# Nanobody mutations against an MnmC-like methyltransferase domain

The target is a bacterial MnmC-like methyltransferase domain-containing protein.

Target sequence: MKRELVKTADGSTTIYLPEWNEHYHSSHGALQEAQHVFIKHGLNPKSGDYLTIFEMGFGTGLNALLTYFASEKRNQYIHYIGLEAFPPSAEEIEGMNYTSFTRDEEAVEVFKKMHQVEWNVAREISEHFVLEKVGKQIQELEMGKETIDLCYYDAFGPRVQPELWTPEIFQKIYDWLSPGGVLVTYCAKGQVKRDLKSVGFEVTSLPGPPGKREMTKAVKKLF

Starting nanobody (VHH), numbered sequentially along the chain: QVQLVESGGGLVQAGGSLRLSCAASGSTSSIALMGWYRQAPGKQRELVAAINKFGRTRYGDFVKGRFTISRGNAKNTVYLQMNSLSVEDTAVYYCAASRTFAGIENPDYWGQGTQVTVSS

In silico complex, binder last:
Amino acid sequence: MKRELVKTADGSTTIYLPEWNEHYHSSHGALQEAQHVFIKHGLNPKSGDYLTIFEMGFGTGLNALLTYFASEKRNQYIHYIGLEAFPPSAEEIEGMNYTSFTRDEEAVEVFKKMHQVEWNVAREISEHFVLEKVGKQIQELEMGKETIDLCYYDAFGPRVQPELWTPEIFQKIYDWLSPGGVLVTYCAKGQVKRDLKSVGFEVTSLPGPPGKREMTKAVKKLF
Amino acid sequence: QVQLVESGGGLVQAGGSLRLSCAASGSTSSIALMGWYRQAPGKQRELVAAINKFGRTRYGDFVKGRFTISRGNAKNTVYLQMNSLSVEDTAVYYCAASRTFAGIENPDYWGQGTQVTVSS
């Protein structure tokens, strides 16, 4: 599949898929979407000293990079599992400008390290952050019951990849989540919310990131 | 590239306790999880307990608070403290390790196993 780098409204770069007329992130800003959906409404409400985070759609690694710094400020230890069937090339990664928003030399080094570590094994990024990049389709992935605390669901939308937004996929994630576990996504389509409810999630609509009215939060009840 | 060596198995009377040890050597920096599995005669191998690099633990449902997994000072050693043992706990106990979190159902490395026998 062909990929192109494009500039978004907040000056950050994302990957565009000309064949589908889609971006990896919102055209309004990759950074703004990630901060709102995944950091503000996903990570920040979680209080544990140790979190296991599963990301559907590792993509460019932006969510992992933001999680690295947000969790460090909160003294959290993270095991981050990023699933990606179509990893970006070295050229695509080098063309991204996500680290320019921080002016932090550490952010540049962390981003490079996240993309340099090998796939399909757990690797330490720091003493407090382990990254596991998984190069599989979610249909091929098996994990233990109640093994993750938080899911960032950042796949392309149901129009482009309808097979990823089904009760069968949501059931897998539900089973992997611990009681009290949370899934967050930018997607707010009614059918997606109904399908999340059908597998057992308690679903809430929240204010969306710039350019969108709503986002979705789904919670696995404590019992 | 990872070798796992168990110790501490043996014969114990019901209600008693045992402590199993597992030492990992070789390419241990790639290990995401270590744990204990067991296989009783005629049964499938099942998870007893697992622990990650940060000390977070998981237990099989049958454990019911009786067993505790922990890491040793060297971090390449895990222990399984087994209390209130019953005849149903009789099995071969295997140390296991995985390079991935997703591999908990199918660990990458296995020890040779240590027999635990609980007599009534």

All structures and binding effects described here are computed, and none has been measured.

## CDR3 and the target loop around M143

Problem: How does the starting design respond to E105V, in the binder's CDR3?

Solution: The mutation is predicted to stabilize the complex. The starting design has no reliable modelled placement, whereas the mutant settles with V105 against target loop residues E142 and M143. Valine probably helps by removing a negative charge near E142 and offering M143 a nonpolar surface. E105V is carried forward.

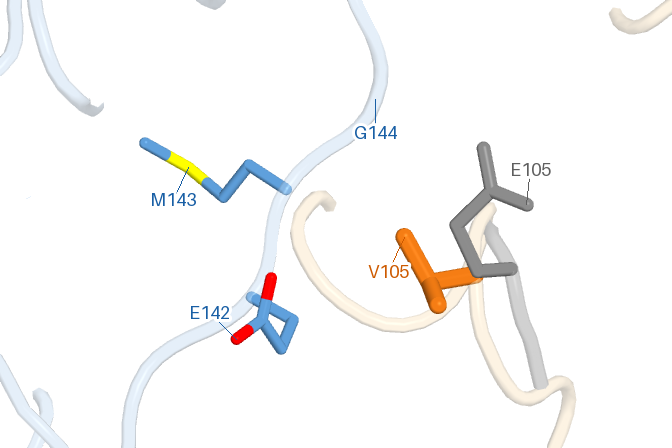
Close-up of E105V, with the old side chain in gray, the new one in orange, and target residues E142, M143 and G144 in blue. The close-ups each come from a single predicted structure, whose polar contacts are dashed; the text counts only contacts that most of the models share.

## CDR2 and CDR3 along the target's strands

Problem: What happens when F54Y adds a hydroxyl to a ring in CDR2?

Solution: The mutant underperforms the best design so far in silico. F54 rests against target residues Y50, Y77, I78, H128 and V130, but the tyrosine version cannot be placed with confidence. This largely nonpolar patch may leave a hydroxyl without a hydrogen-bonding partner. F54 stays.

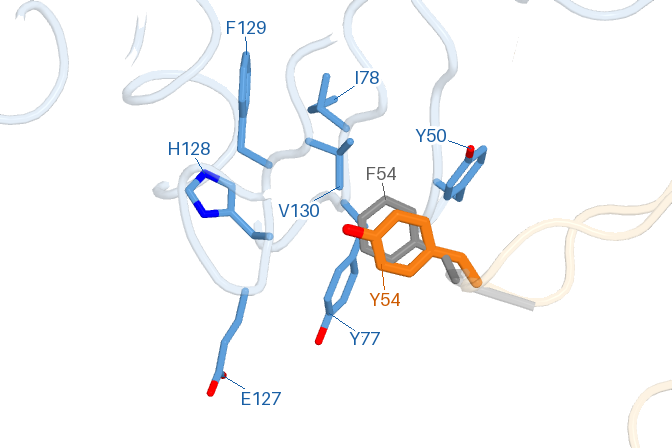
F54Y among target residues Y50, Y77, I78, H128 and V130.

Problem: How does T100H, in CDR3, compare with the best design so far?

Solution: It comes out behind in the prediction. T100 lies against target E132, while histidine only grazes target N120, V121 and E132, and binder R58 loses its contact with target T147. The larger ring may shift the binder out of a close fit. Threonine is kept.

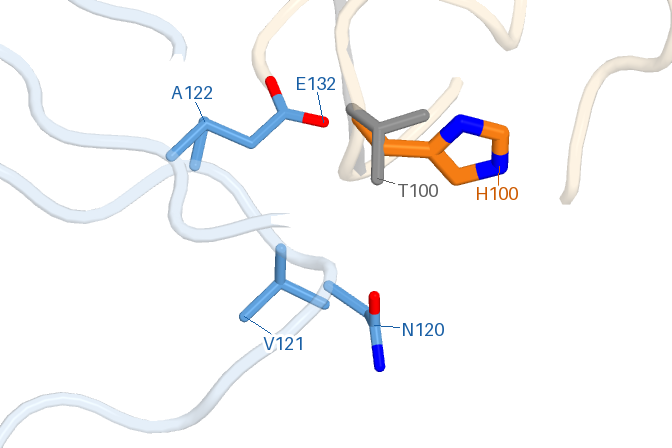
T100H beside target residues N120, V121, A122 and E132.

Problem: What does F101K do at the next CDR3 position?

Solution: It is predicted to be severely damaging. F101 touches target T52, H79, I81 and T147, and its backbone forms a hydrogen bond to target E132. With lysine, no dependable binding arrangement emerges, plausibly because a charge is costly to bury against these strands. The mutation is dropped.

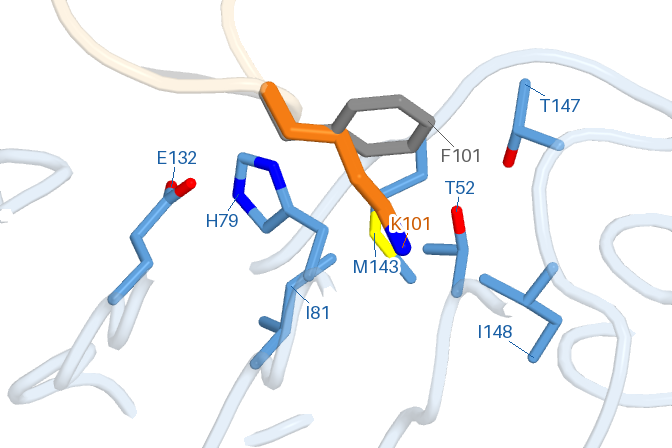
F101K laid onto the earlier design's pose, with target residues T52, H79, I81, E132 and T147.

Problem: R99W exchanges a charged CDR3 side chain for a large aromatic one. What follows?

Solution: The mutation is predicted to destabilize the complex greatly. R99 makes a backbone-to-backbone hydrogen bond with target A122, and the mutant has no convincing placement. Tryptophan could in principle make the same bond, so that contact alone does not explain the result. R99 remains.

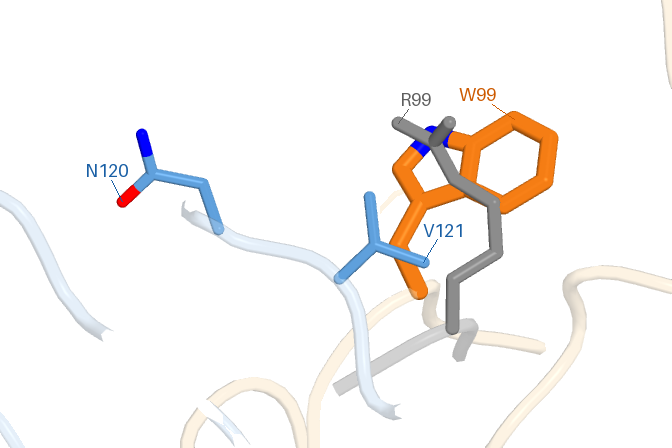
R99W near target residues N120 and V121.

Problem: What is the effect of removing a CDR2 charge with R56Q?

Solution: It is predicted to be tolerated, leaving the design about level. R56 forms a hydrogen bond to target T52 and a salt bridge with target D149, while glutamine leans on target Y50 instead. Either the polar contacts contribute little or the new contact compensates for them. The best design so far keeps R56.

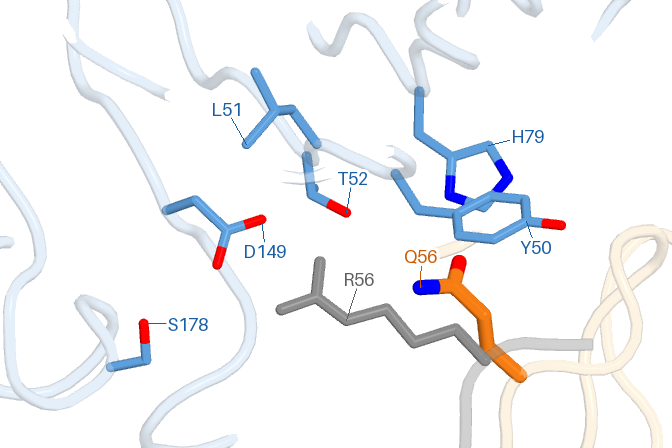
R56Q with target residues Y50, T52, D149 and S178.

## CDR3 around target I81 and E132

Problem: How does the binder fare with F101L, which puts a branched aliphatic group in place of the ring?

Solution: This mutant outperforms the best design so far in silico. Leucine retains the contacts with target T52, H79 and I81 and the backbone hydrogen bond to target E132, though it no longer reaches target T147. The smaller hydrophobic group may fit the strand surface more comfortably, so a lost contact need not mean a worse design. F101L is adopted.

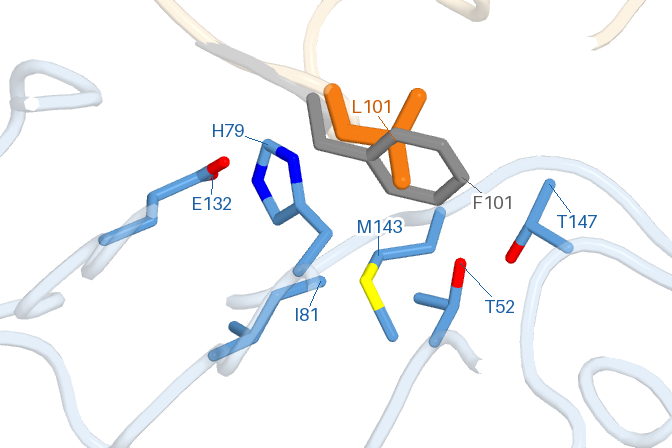
F101L facing target residues T52, H79, I81, E132 and T147.

Problem: What comes of enlarging the neighbouring binder side chain with A102V?

Solution: The change is predicted to be advantageous. Alanine touches only target M143, whereas valine meets target I81, E132, L141 and M143 and adds a backbone hydrogen bond to E132. Elsewhere, binder R58 gains a hydrogen bond to target T147, which binder L101 now touches too. Valine appears to fill a mostly hydrophobic space between the strands and the adjoining loop. A102V is carried forward.

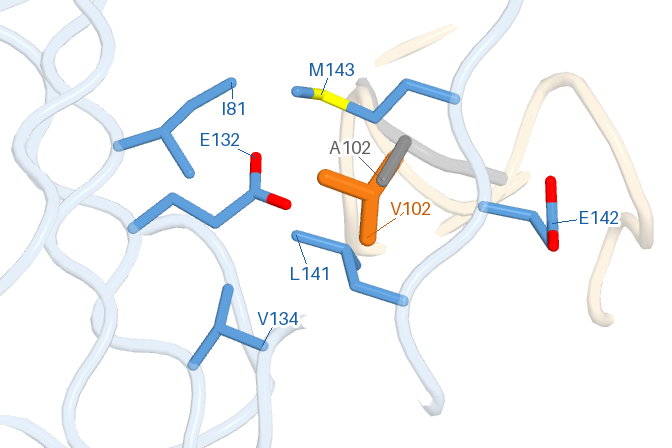
A102V among target residues I81, E132, V134, L141 and M143.

Problem: With valine at binder position 102, what does T100R do?

Solution: The mutant comes out far behind in the prediction. T100 now sits against target V121 and E132, and arginine leaves the binder without a credible docking position. Pairing with the acidic E132 might seem attractive, but, as with histidine, the site seems to lack room for a larger side chain. T100 stays.

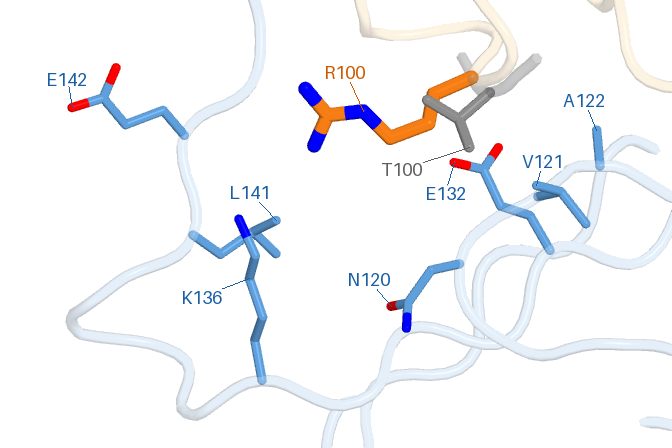
T100R with target residues V121, E132, K136 and E142.

Problem: How does L101R, in CDR3, affect the modelled complex?

Solution: It is predicted to destabilize the complex sharply. Leucine contacts target T52, H79 and T147, with its backbone bonded to target E132, while the arginine mutant cannot be positioned reliably. Together with the lysine result, this suggests that a long, positively charged side chain is a poor substitute for nonpolar packing here. L101 is retained.

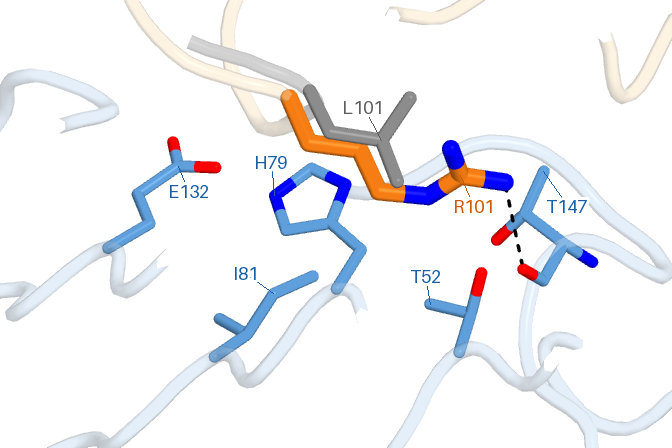
L101R beside target residues T52, H79, I81, E132 and T147.

## The target's aromatic patch and the CDR3 contacts

Problem: F54M puts a flexible nonpolar chain into CDR2. How does it compare?

Solution: In silico, it underperforms the best design so far. F54 touches target Y50, Y77, H128 and V130, of which methionine keeps only the tyrosines. Binder N52 gains a hydrogen bond to target Y50 and binder R56 also meets that residue, but binder R58 loses its bond to target T147. The additions apparently cannot replace the ring's broad coverage, and F54 is kept.

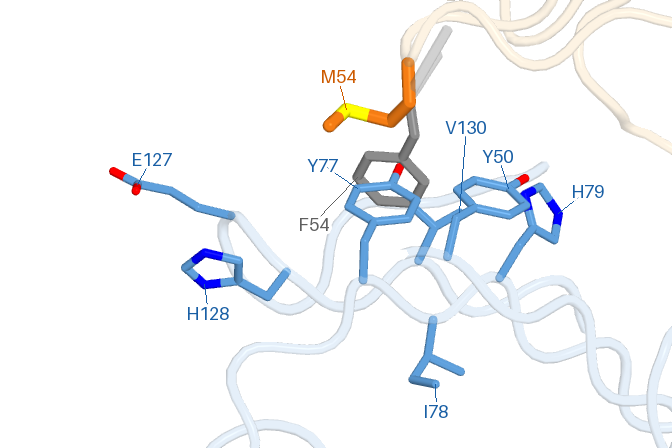
F54M with target residues Y50, Y77, H128 and V130.

Problem: What changes when V105L lengthens a CDR3 side chain?

Solution: The two designs come out about even in the prediction. Leucine keeps valine's contacts with target E142 and M143 and extends to G144, while binder V102 picks up target V134. The position seems to accept either aliphatic group, with no clear reward for extra reach. V105 remains.

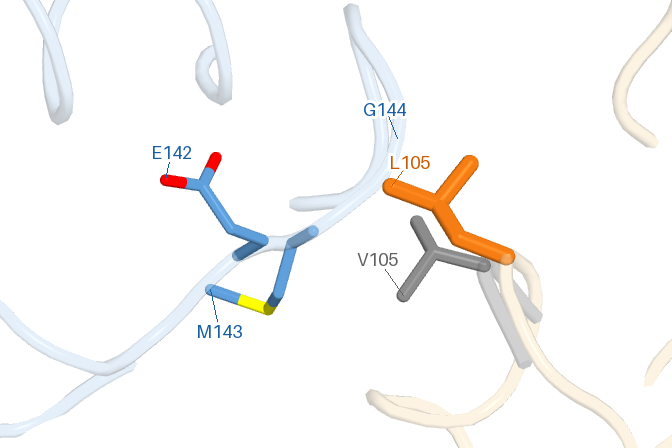
V105L next to target residues E142, M143 and G144.

Problem: How does the binder respond to T100Y, an uncharged aromatic substitution in CDR3?

Solution: The mutation is predicted to be highly damaging. Threonine's fit against target V121 and E132 gives way to an uncertain placement of the whole binder. Histidine, arginine and tyrosine differ chemically but are all larger than threonine, which points to bulk, or the loss of threonine's branched shape, as the likely cause. T100 is retained.

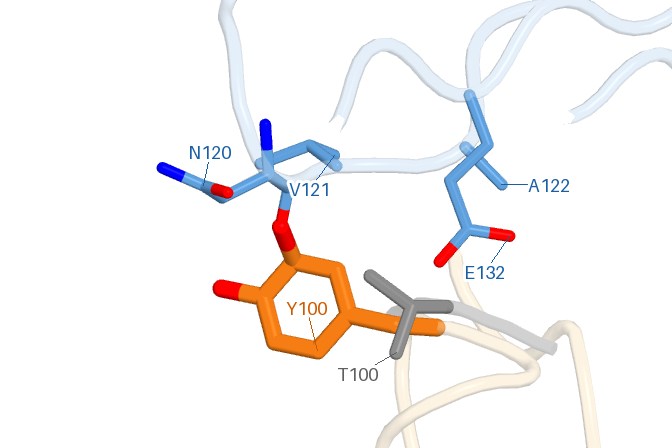
T100Y near target residues N120, V121, A122 and E132.

Problem: What is the outcome of F54L in CDR2?

Solution: The mutant underperforms in silico by a wide margin. Leucine still meets target Y50, Y77 and V130, trading H128 for I78, and binder R56 gains a hydrogen bond to target T52. These contacts do not account for so large a drop, although the flat shape of phenylalanine may matter. The swap favored at binder position 101 does not transfer here, and F54 stays.

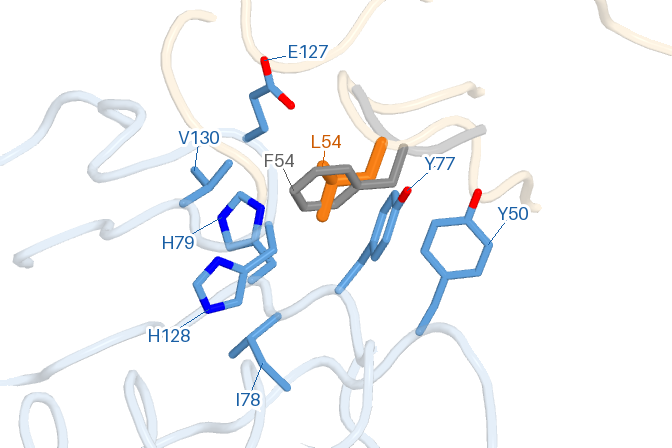
F54L among target residues Y50, Y77, I78, H128 and V130.

## Around target T52 and T147

Problem: What happens when L101Y returns a ring to this CDR3 position?

Solution: The mutant comes out behind in the prediction. Tyrosine preserves leucine's contacts with target T52, H79 and T147 and the backbone bond to E132. It also touches target I81 and hydrogen-bonds to the backbone of T147, while binder R58 loses its own bond to that residue. As with phenylalanine, the ring may be bulkier than this site prefers. Leucine is kept.

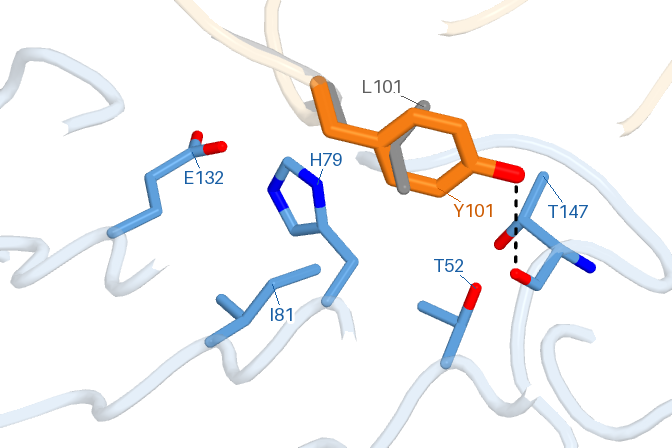
L101Y facing target residues T52, H79, I81, E132 and T147.

Problem: How does R58F, a change from charged to aromatic in CDR2, fare?

Solution: It is predicted to stabilize the complex. Arginine's hydrogen bond to target T147 is replaced by a ring lying against that residue. Binder I104 comes into contact with T147 as binder L101 loses it, and binder framework residue D61 ends up near the like-charged target E146. Nonpolar packing around T147 seems to outweigh the lost bond and any repulsion. R58F is carried forward.

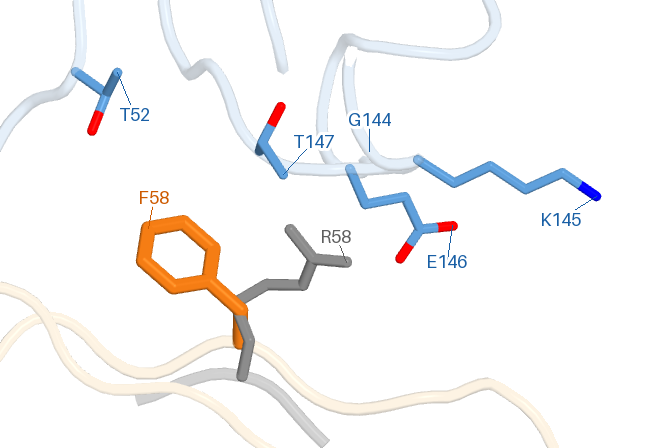
R58F with target residues T52, K145, E146 and T147.

Problem: What does adding a hydroxyl to that binder ring, F58Y, change?

Solution: The mutation is predicted to be tolerated, with no clear gain or loss. Tyrosine keeps the contact with target T147 and adds a hydrogen bond to target T52, while binder R56 gains one to target S178. These bonds may only repay the cost of taking polar groups out of water. F58 stays.

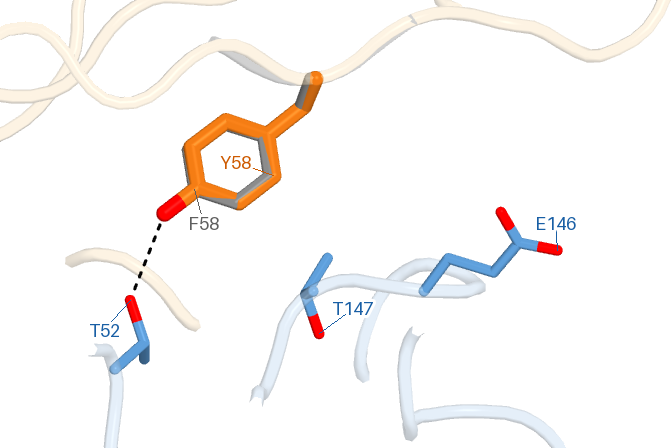
F58Y beside target residues T52, E146 and T147.

## The whole interface

The best design overall combines E105V, F101L, A102V and R58F. It comes out far ahead of the starting design in the prediction, and its interface is modelled with confidence.

Final sequence: QVQLVESGGGLVQAGGSLRLSCAASGSTSSIALMGWYRQAPGKQRELVAAINKFGRTFYGDFVKGRFTISRGNAKNTVYLQMNSLSVEDTAVYYCAASRTLVGIVNPDYWGQGTQVTVSS

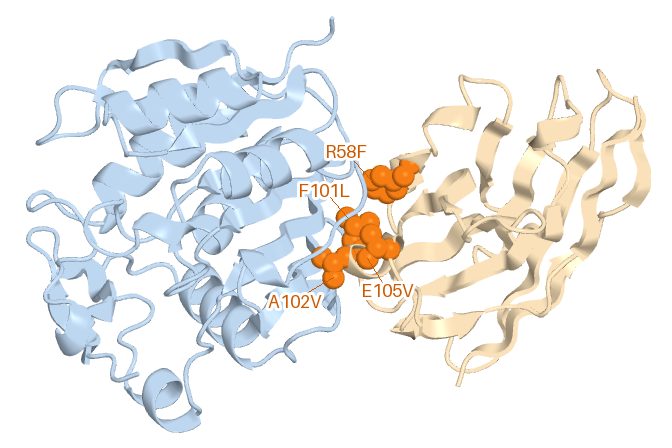
The whole final complex, with the target in pale blue, the binder in pale orange and the side chains that differ from the start as orange spheres.

The predictions favor a binder that covers the target's strands and neighbouring loops with closely fitted nonpolar side chains. In CDR3, that means leucine at 101 against target T52, H79 and I81, valine at 102 reaching target I81, V134, L141 and M143, and valine or leucine at 105 beside target E142 and M143. A compact threonine suits binder position 100. Backbone hydrogen bonds run from binder R99 to target A122 and from binder positions 101 and 102 to target E132.

In CDR2, the predictions favor phenylalanine at 54 for the patch around target Y50, Y77 and V130, and either phenylalanine or tyrosine at 58 against target T147. Binder position 56 accepts arginine or glutamine.

The binder choices predicted to be worth avoiding are tyrosine, methionine or especially leucine at 54, tryptophan at 99, large side chains at 100, tyrosine or especially a positive charge at 101, and glutamate at 105. In these models, shape and nonpolar fit are a better guide than added side-chain hydrogen bonds.